The target is a dihydroorotase from Arenibacter, possibly just one domain of it. The binder is an 89-residue minibinder.

Target sequence: MKTVLTALYFFLGITLLQASTTTNELDDLEVGSVLMIGSPSANLYEHIEVPRMNFIIKKGGIPNYKTLFQSKVIVSKMEVMPDGSKVVHLKRQNGKRFFNSHSYIKARLKEAIDTEELVRL

Starting binder sequence: SEEYRRFMRRILRRILARLESVEFEDDEDEVEDDPNFYAERRALRTIQRLRRNGASEDAMLRVFIRTLHLYPGSAYYFALFLSDEEPEQ

This is the structural model for those sequences.
């Protein structure tokens, strides 16, 4: 019986360790990470700071917001806010501007991932 | 009326001032849902081309007025183009 209990504790510890190490924590995301824009969590994206239509239009862009869905993006910058939260700059993976007007957009990293507005690849 | 044309000429001059800092790209292949957006965009590009070619202000005014006549909903997009909010520094 002692050998079986010891094996159980060992496997339980391995399982807890593996669960801790196999979760994709936000700490693994860094500048250069590739993500995909998912569905908005409401009528609009709440955690991706999508430019307002007038700013797009004033720059000569096209407010084709549906093109965001399933776009591949690269983290180009990561800012740590005073409260410890992270804001990322996202560029299109293909090097083109969002809406022909914006070279990057910002997102609140944790909230965007948690709501699947950003999706890990 | 003369009053209407004077008002529209004032708006056109604001459009021309804003167009000095804008370049349009021709590489959009995507379907747009709003013909009023396309009407406004086509008008802006035509006006910009006319100015570059030395056309009269009256020629540009005719494009602007005709666009508003054919696509009254384009007024919304002209207003967005002329908004006074600063986009960024």
């Amino acid at each position: 019986m002692k050998t079986v209990l010891t094996a159980l504790y060992f496997f339980l510890g391995i399982t807890l360790l593996q669960a801790s190490t196999t979760t994709n924590e936000l700490d693994d995301l860094e500048v250069g990470s590739v993500l995909m824009i998912g569905s908005p969590s409401a009528n609009l994206y709440e955690h991706i700071e999508v430019p307002r239509m007038n700013f797009i239009i004033k720059k000569g862009g096209i407010p084709n917001y549906k093109t965001l869905f399933q776009s591949k993006v690269i983290v180009s910058k990561m800012e740590v806010m005073p409260d410890g939260s992270k804001v990322v700059h996202l560029k299109r993976q293909n090097g083109k501007r969002f809406f022909n007007s914006h070279s990057y957009i910002k997102a609140r990293l944790k909230e965007a991932i948690d709501t699947e507005e950003l999706v890990r690849l | 009326s003369e009053e209407y044309r004077r008002f529209m000429r004032r708006i056109l001059r604001r459009i021309l001032a804003r167009l000095e800092s804008v370049e349009f790209e021709d590489d959009e292949d995507e379907v747009e849902d709003d013909p009023n957006f396309y009407a406004e965009r086509r008008a802006l590009r035509t006006i910009q081309r006319l100015r570059r070619n030395g056309a009269s202000e009256d020629a540009m005014l005719r494009v602007f007025i005709r666009t508003l006549h054919l696509y009254p909903g384009s007024a919304y997009y002209f207003a967005l183009f002329l908004s006074d909010e600063e986009p960024e520094q």

The site combines a greasy patch with a basic rim. On the target, M53, F55, I57, I62 and P63 offer hydrophobic surface, G60 and G61 form a tight loop, and R52, K58, K59, K66, R92, K96 and R97 supply positive charge. The starting binder lays F37 (helix 2) and L80 and F81 (helix 4) over the greasy patch, while acidic loop residues face the rim. All structures and binding effects here are computed, not measured, and may be wrong.

## Design 1: E28Y/F81I

Both mutations are made on the starting binder. E28, in the loop after helix 1, rests against target N100. F81, on helix 4, covers target I57. The outcome of E28Y/F81I is a large predicted loss of binding to the target, so the starting binder remains the running best. The model finds no reliable placement for either new side chain. Isoleucine is smaller than phenylalanine and may cover I57 less well, but the pairing hides which mutation matters more.

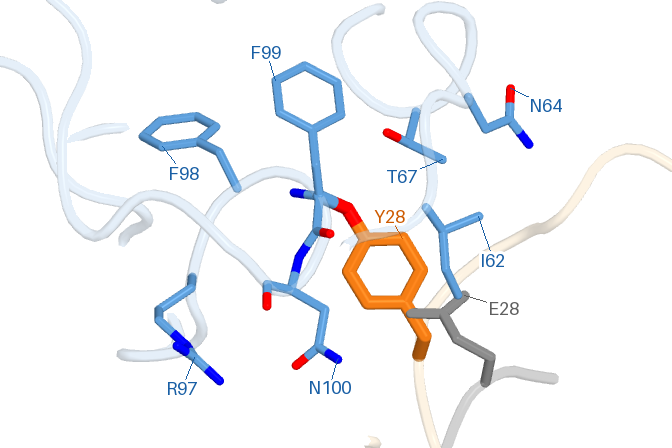
E28Y near target residues R97 and N100, with the old side chain in gray, the new one in orange and the target in blue. Dashes in these pictures mark polar contacts in a single prediction; the text goes by what most predictions agree on, which may be fewer bonds.

## Design 2: E32M/D33N

These neighbors sit in the same binder loop. E32 makes only slight contact with target I62 and N64, while D33 forms a salt bridge with K66. E32M/D33N likely favors complex formation, a plain predicted gain, and both mutations carry forward. M32 now lies against P63, whereas N33 has no lasting contact. A hydrophobic side chain probably suits the proline better than a charged one, and the K66 salt bridge appears dispensable in this combination.

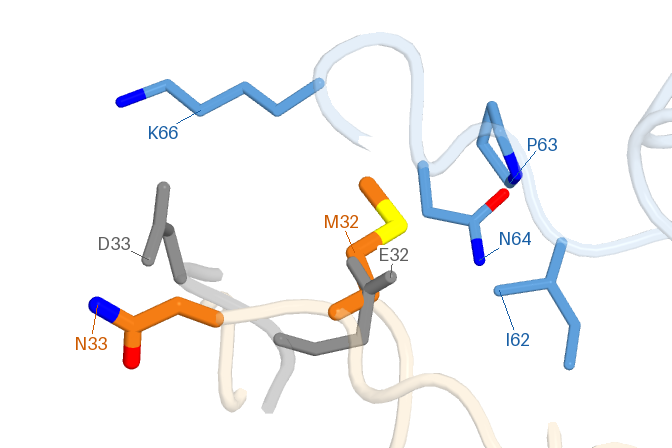
E32M and D33N beside target residues P63 and K66.

## Design 3: F24T/E28K

F24, in the loop after helix 1, packs against target G60. E28 has no lasting contact in the running best, though basic K96 and R97 belong to the same site. When F24T/E28K is applied, predicted contact with the target should weaken greatly, and the running best is unchanged. Neither new residue has a trustworthy modelled position. Threonine gives up the aromatic surface of F24, and lysine brings positive charge to a basic region; either could contribute.

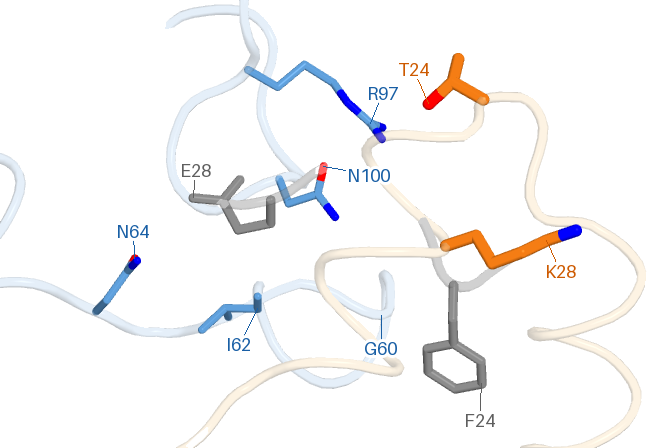
F24T and E28K near target residues G60, R97 and N100.

## Design 4: M32Y/S83D

M32 packs against target P63. S83, in the loop after helix 4, hydrogen-bonds to N54, and its backbone hydrogen-bonds to K58. The outcome of M32Y/S83D is a predicted gain in binding to the target, and the design becomes the running best. Y32 keeps the P63 contact. D83 packs against N54 and retains the backbone bond to K58. Elsewhere, R41 shifts its packing from G60 to I62, and F81 now also touches K58. An acid near K58 is a plausible help, but the two mutations are not separated.

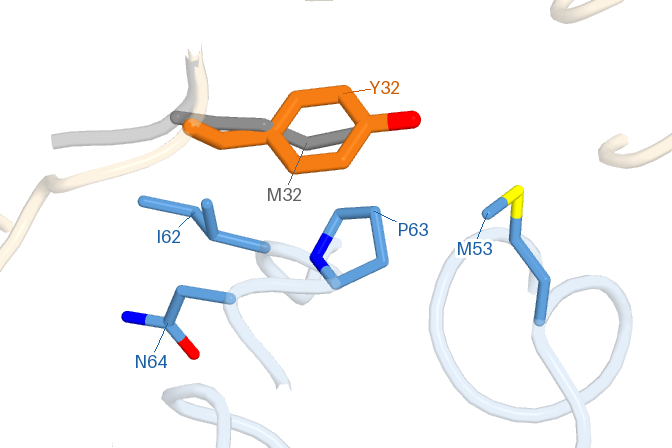
M32Y against target residues P63 and N64.

## Design 5: E85Y/P87F

Both positions are in the binder's C-terminal loop. E85 forms a salt bridge with target R52, hydrogen-bonds to N54, packs on F55 and makes a backbone hydrogen bond to K58. P87 packs on F55. E85Y/P87F likely disfavors complex formation, by a large predicted margin, and is not kept. Y85 only grazes N54, and F87 finds no lasting contact. Tyrosine cannot replace the charge of E85 opposite R52, which probably accounts for part of the loss.

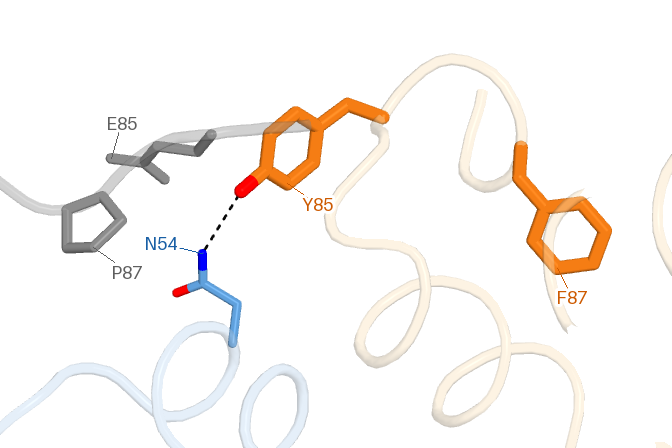
E85Y and P87F near target residue N54.

## Design 6: D27E/D83Q

D27, in the loop after helix 1, forms a salt bridge with target K96. D83 packs on N54 and makes its backbone bond to K58. When D27E/D83Q is applied, predicted contact with the target should weaken greatly; the running best stands. E27 retains the charge but loses K96, lightly touching I62 and N100 instead. Q83 keeps only the backbone bond to K58. E85 also loses its backbone bond to K58, and P87 its packing on F55. Losing the negative charge at 83, close to a lysine, may contribute.

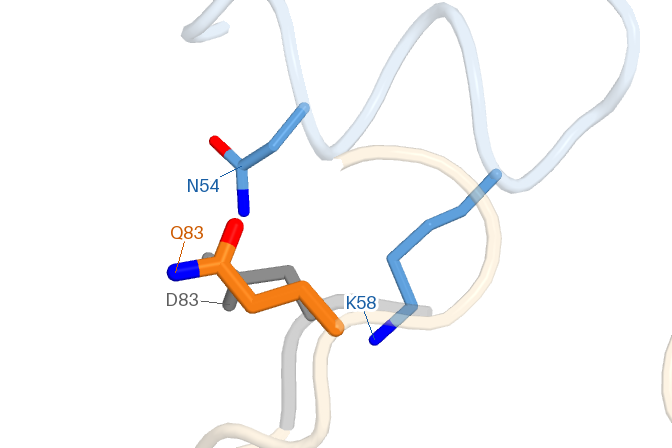
D83Q beside target residues N54 and K58.

## Design 7: Y38N/F81Y

Y38, on helix 2, makes slight contact with target I62. F81 packs on I57 and K58. The outcome of Y38N/F81Y is a large predicted loss of binding to the target, and neither mutation is retained. N38 has no lasting contact. Y81 keeps both of F81's contacts and even adds a hydrogen bond to the backbone of I57, but E85 loses its hydrogen bond to N54 and its packing on F55. The contacts at 81 do not explain the result, and the loss cannot be assigned to one mutation.

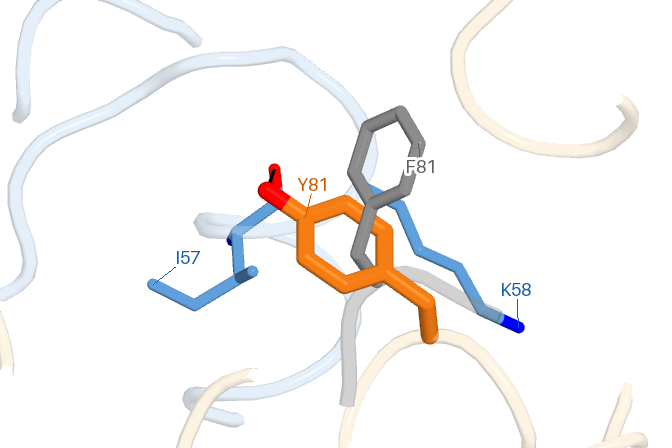
F81Y over target residues I57 and K58.

## Design 8: Y32E/P87E

Y32 packs on target P63, and P87 on F55. Y32E/P87E likely leaves complex formation about where it was, so the running best is not replaced. E32 touches I62, P63 and N64 only lightly. E87 stays against F55 and adds a salt bridge with K59 and a hydrogen bond to H102. One reading is that the new polar contacts at 87 offset the weaker packing at 32, though the pair does not prove it.

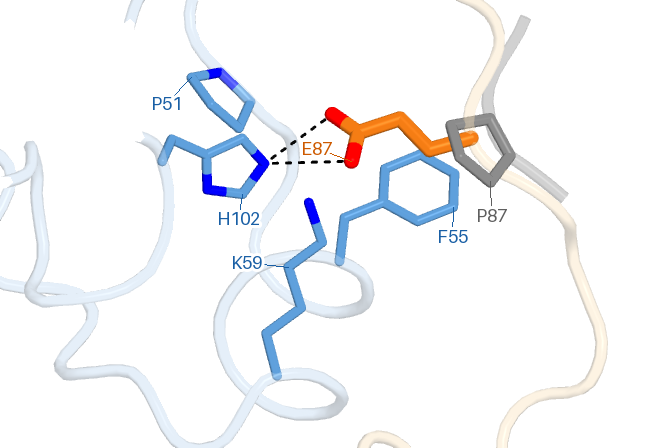
P87E near target residues F55, K59 and H102.

## Design 9: D83T/P87M

The same C-terminal loop changes again: D83 packs on target N54 and bonds through its backbone to K58, while P87 packs on F55. When D83T/P87M is applied, predicted contact with the target should weaken severely, and the running best holds. Neither new side chain is placed with confidence. Threonine removes the negative charge near K58, a possible cause, but the effect of methionine cannot be separated from it.

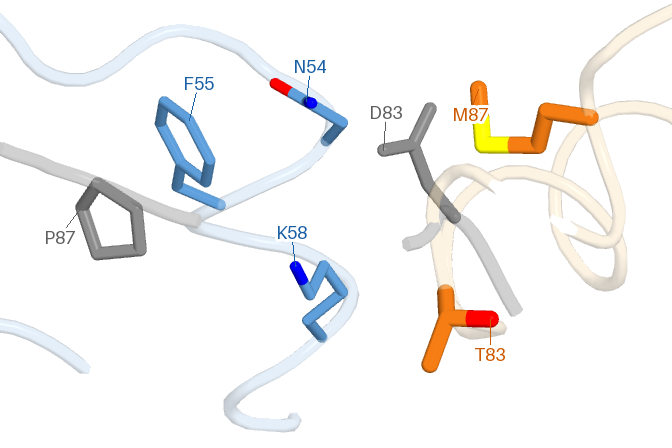
D83T and P87M near target residues N54, F55 and K58.

## Design 10: V31E/P87E

V31, in the loop before helix 2, barely reaches target N64. P87 packs on F55. The outcome of V31E/P87E is a predicted gain in binding to the target, and both mutations join the running best. E31 packs on T67. E87 holds F55, pairs with K59 and hydrogen-bonds to H102. D83 gains a hydrogen bond to N54, although D27 loses its salt bridge with K96. Added negative charge suits this basic rim, but the share due to each glutamate is unknown.

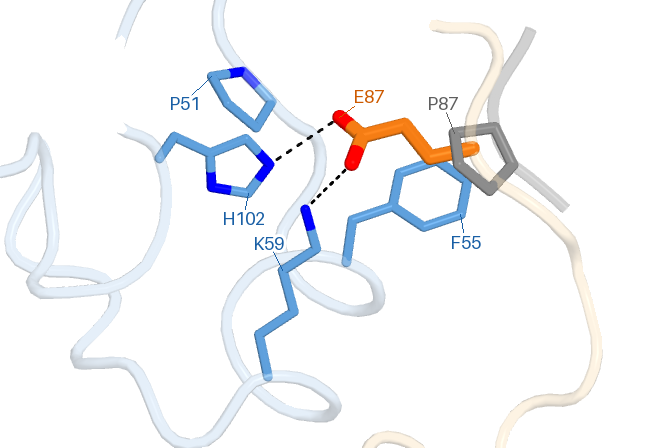
P87E near target residues F55, K59 and H102.

## Design 11: E30Q/E31R

E30 makes light contact with target I62 and N64, and E31 packs on T67. E30Q/E31R likely disfavors complex formation, with a large predicted loss, and the running best stays in place. The model gives no dependable position for Q30 or R31. Together the mutations remove two negative charges and add a positive one in a region that includes K66, so charge repulsion is a reasonable suspect.

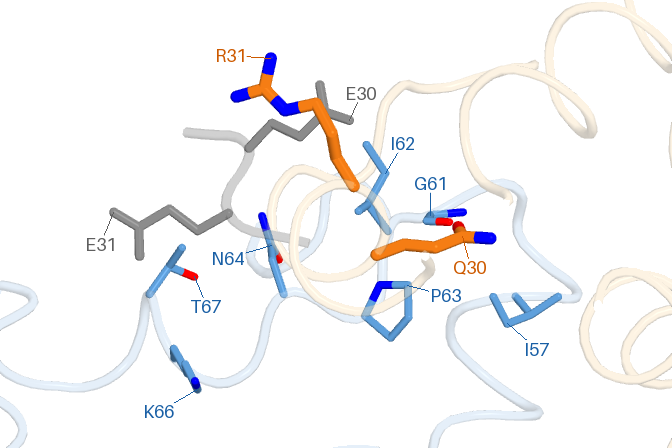
E30Q and E31R near target residues N64, K66 and T67.

## Design 12: E31D/D83E

Both mutations swap one acid for the other. E31 packs on target T67. D83 forms a salt bridge with K58, packs on and hydrogen-bonds to N54, and makes a backbone bond to K58. When E31D/D83E is applied, predicted contact with the target should weaken, plainly but less drastically than in many other designs, and the mutations are dropped. D31 only brushes N64, K66 and T67. E83 keeps the N54 contacts and the backbone bond but loses the salt bridge. Side-chain length, not just charge, seems to matter in this pair.

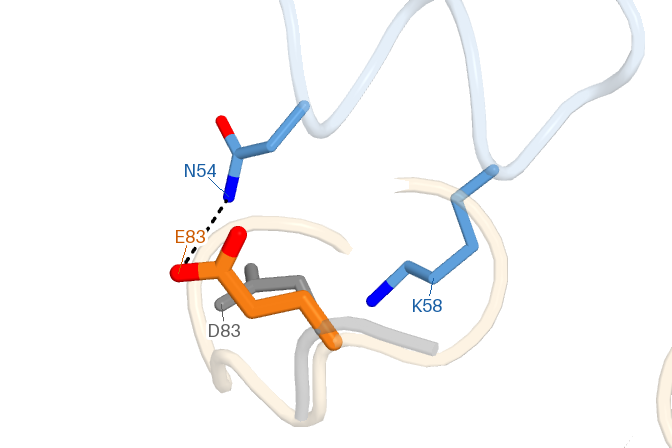
D83E beside target residues N54 and K58.

## Design 13: F37M/Y77L

F37, on helix 2, packs on target I57, I62 and P63. Y77, on helix 4, packs on I57. The outcome of F37M/Y77L is a large predicted loss of binding to the target, and the running best keeps both aromatics. M37 reaches M53 and P63 but gives up I57 and I62, while L77 barely meets I57. Y32 also loses its packing on P63 and N64, and D29 its salt bridge with R92. Losing two aromatic rings from the greasy patch probably reduces coverage.

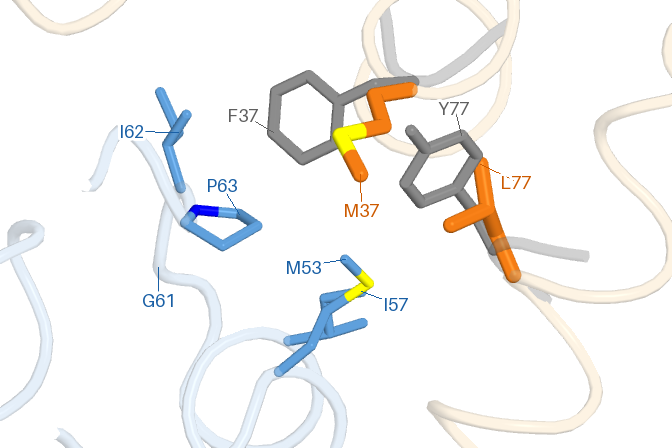
F37M and Y77L over target residues M53, I57, I62 and P63.

## Design 14: F24R/D83V

F24 packs on target G60, and D83 makes its charged, polar and backbone contacts with K58 and N54. F24R/D83V likely disfavors complex formation, again by a large predicted margin, and is set aside. Neither replacement has a reliable modelled position. Arginine adds positive charge to a basic site, and valine cannot pair with K58; both changes may hurt.

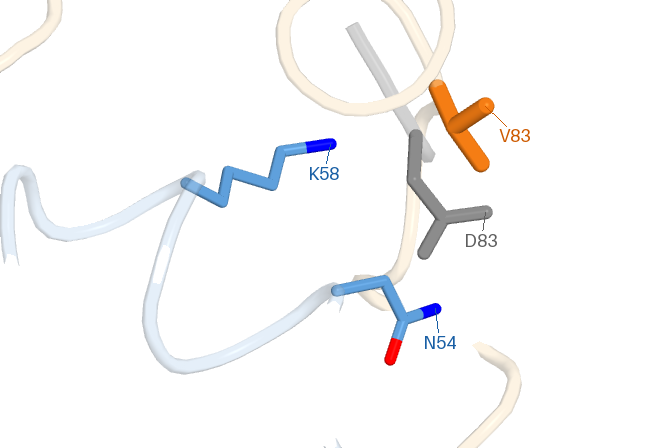
D83V beside target residues N54 and K58.

## Design 15: R18D/E23W

R18, on helix 1, sits near target K58, like charge facing like. E23, in the following loop, lightly touches K59. When R18D/E23W is applied, predicted contact with the target should weaken greatly, leaving the running best as it was. Neither new residue is confidently placed. Removing the R18 clash might be expected to help, so the contacts do not explain the result. Replacing acidic E23 with bulky, uncharged tryptophan near K59 is one possible liability.

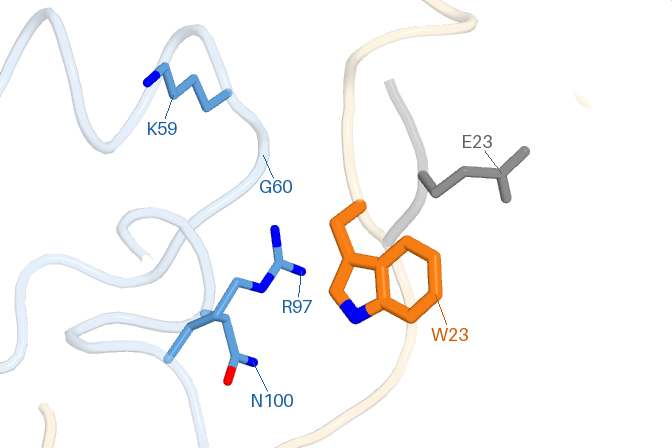
E23W near target residues K59 and G60.

## Design 16: E28R/L80K

E28 now forms a salt bridge with target K96. L80, on helix 4, packs on M53, N54 and I57. The outcome of E28R/L80K is a large predicted loss of binding to the target, and neither mutation is adopted. No reliable placement emerges for R28 or K80. Arginine would face K96 with like charge, and lysine would put a charge against the hydrophobic M53 and I57. Both are plausible causes.

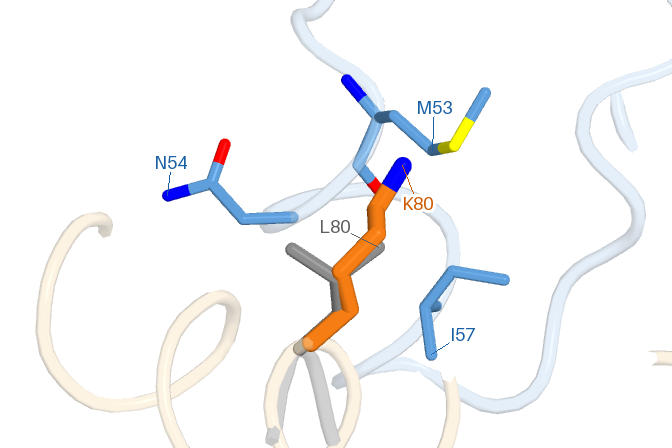
L80K against target residues M53, N54 and I57.

## The best design

The overall best is the design from V31E/P87E. Relative to the start it carries V31E, E32Y, D33N, S83D and P87E, and its predicted binding is far better.

Final binder sequence: SEEYRRFMRRILRRILARLESVEFEDDEDEEYNDPNFYAERRALRTIQRLRRNGASEDAMLRVFIRTLHLYPGSAYYFALFLDDEEEEQ

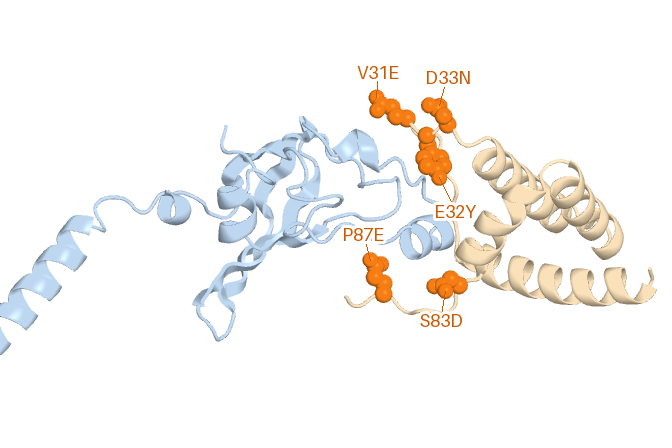
The whole final complex, with the target in pale blue, the binder in pale orange and the side chains changed from the start as orange spheres.

## What this target wants from a binder

The predictions favor a hydrophobic center ringed by well-placed acids. F37, Y77, L80 and F81 cover the patch around M53, I57, I62 and P63, and F24 covers G60. Keep these large and hydrophobic or aromatic: every replacement tried there falls in a design with a large predicted loss, though always alongside a second mutation. Even F81Y, which preserves the contacts, offers no encouragement. At 32, methionine and then tyrosine both appear in improved designs, which suggests a nonpolar or aromatic side chain against P63.

Around the rim, the predictions favor acids: E28 toward K96, E85 toward R52, E87 toward K59, and D83 toward K58. Position 83 looks exacting, since glutamine, threonine, valine and even glutamate all accompany losses. Glutamate at 31 fares better than aspartate or arginine in the combinations tried. Not every acid is essential, as D33N belongs to an improved design.

Avoid adding positive charge at 24, 28 or 31, placing a charge at 80, or trading E85 for an aromatic. Because every design changes two positions, these are leanings for single residues, and testing the mutations one at a time would sharpen them.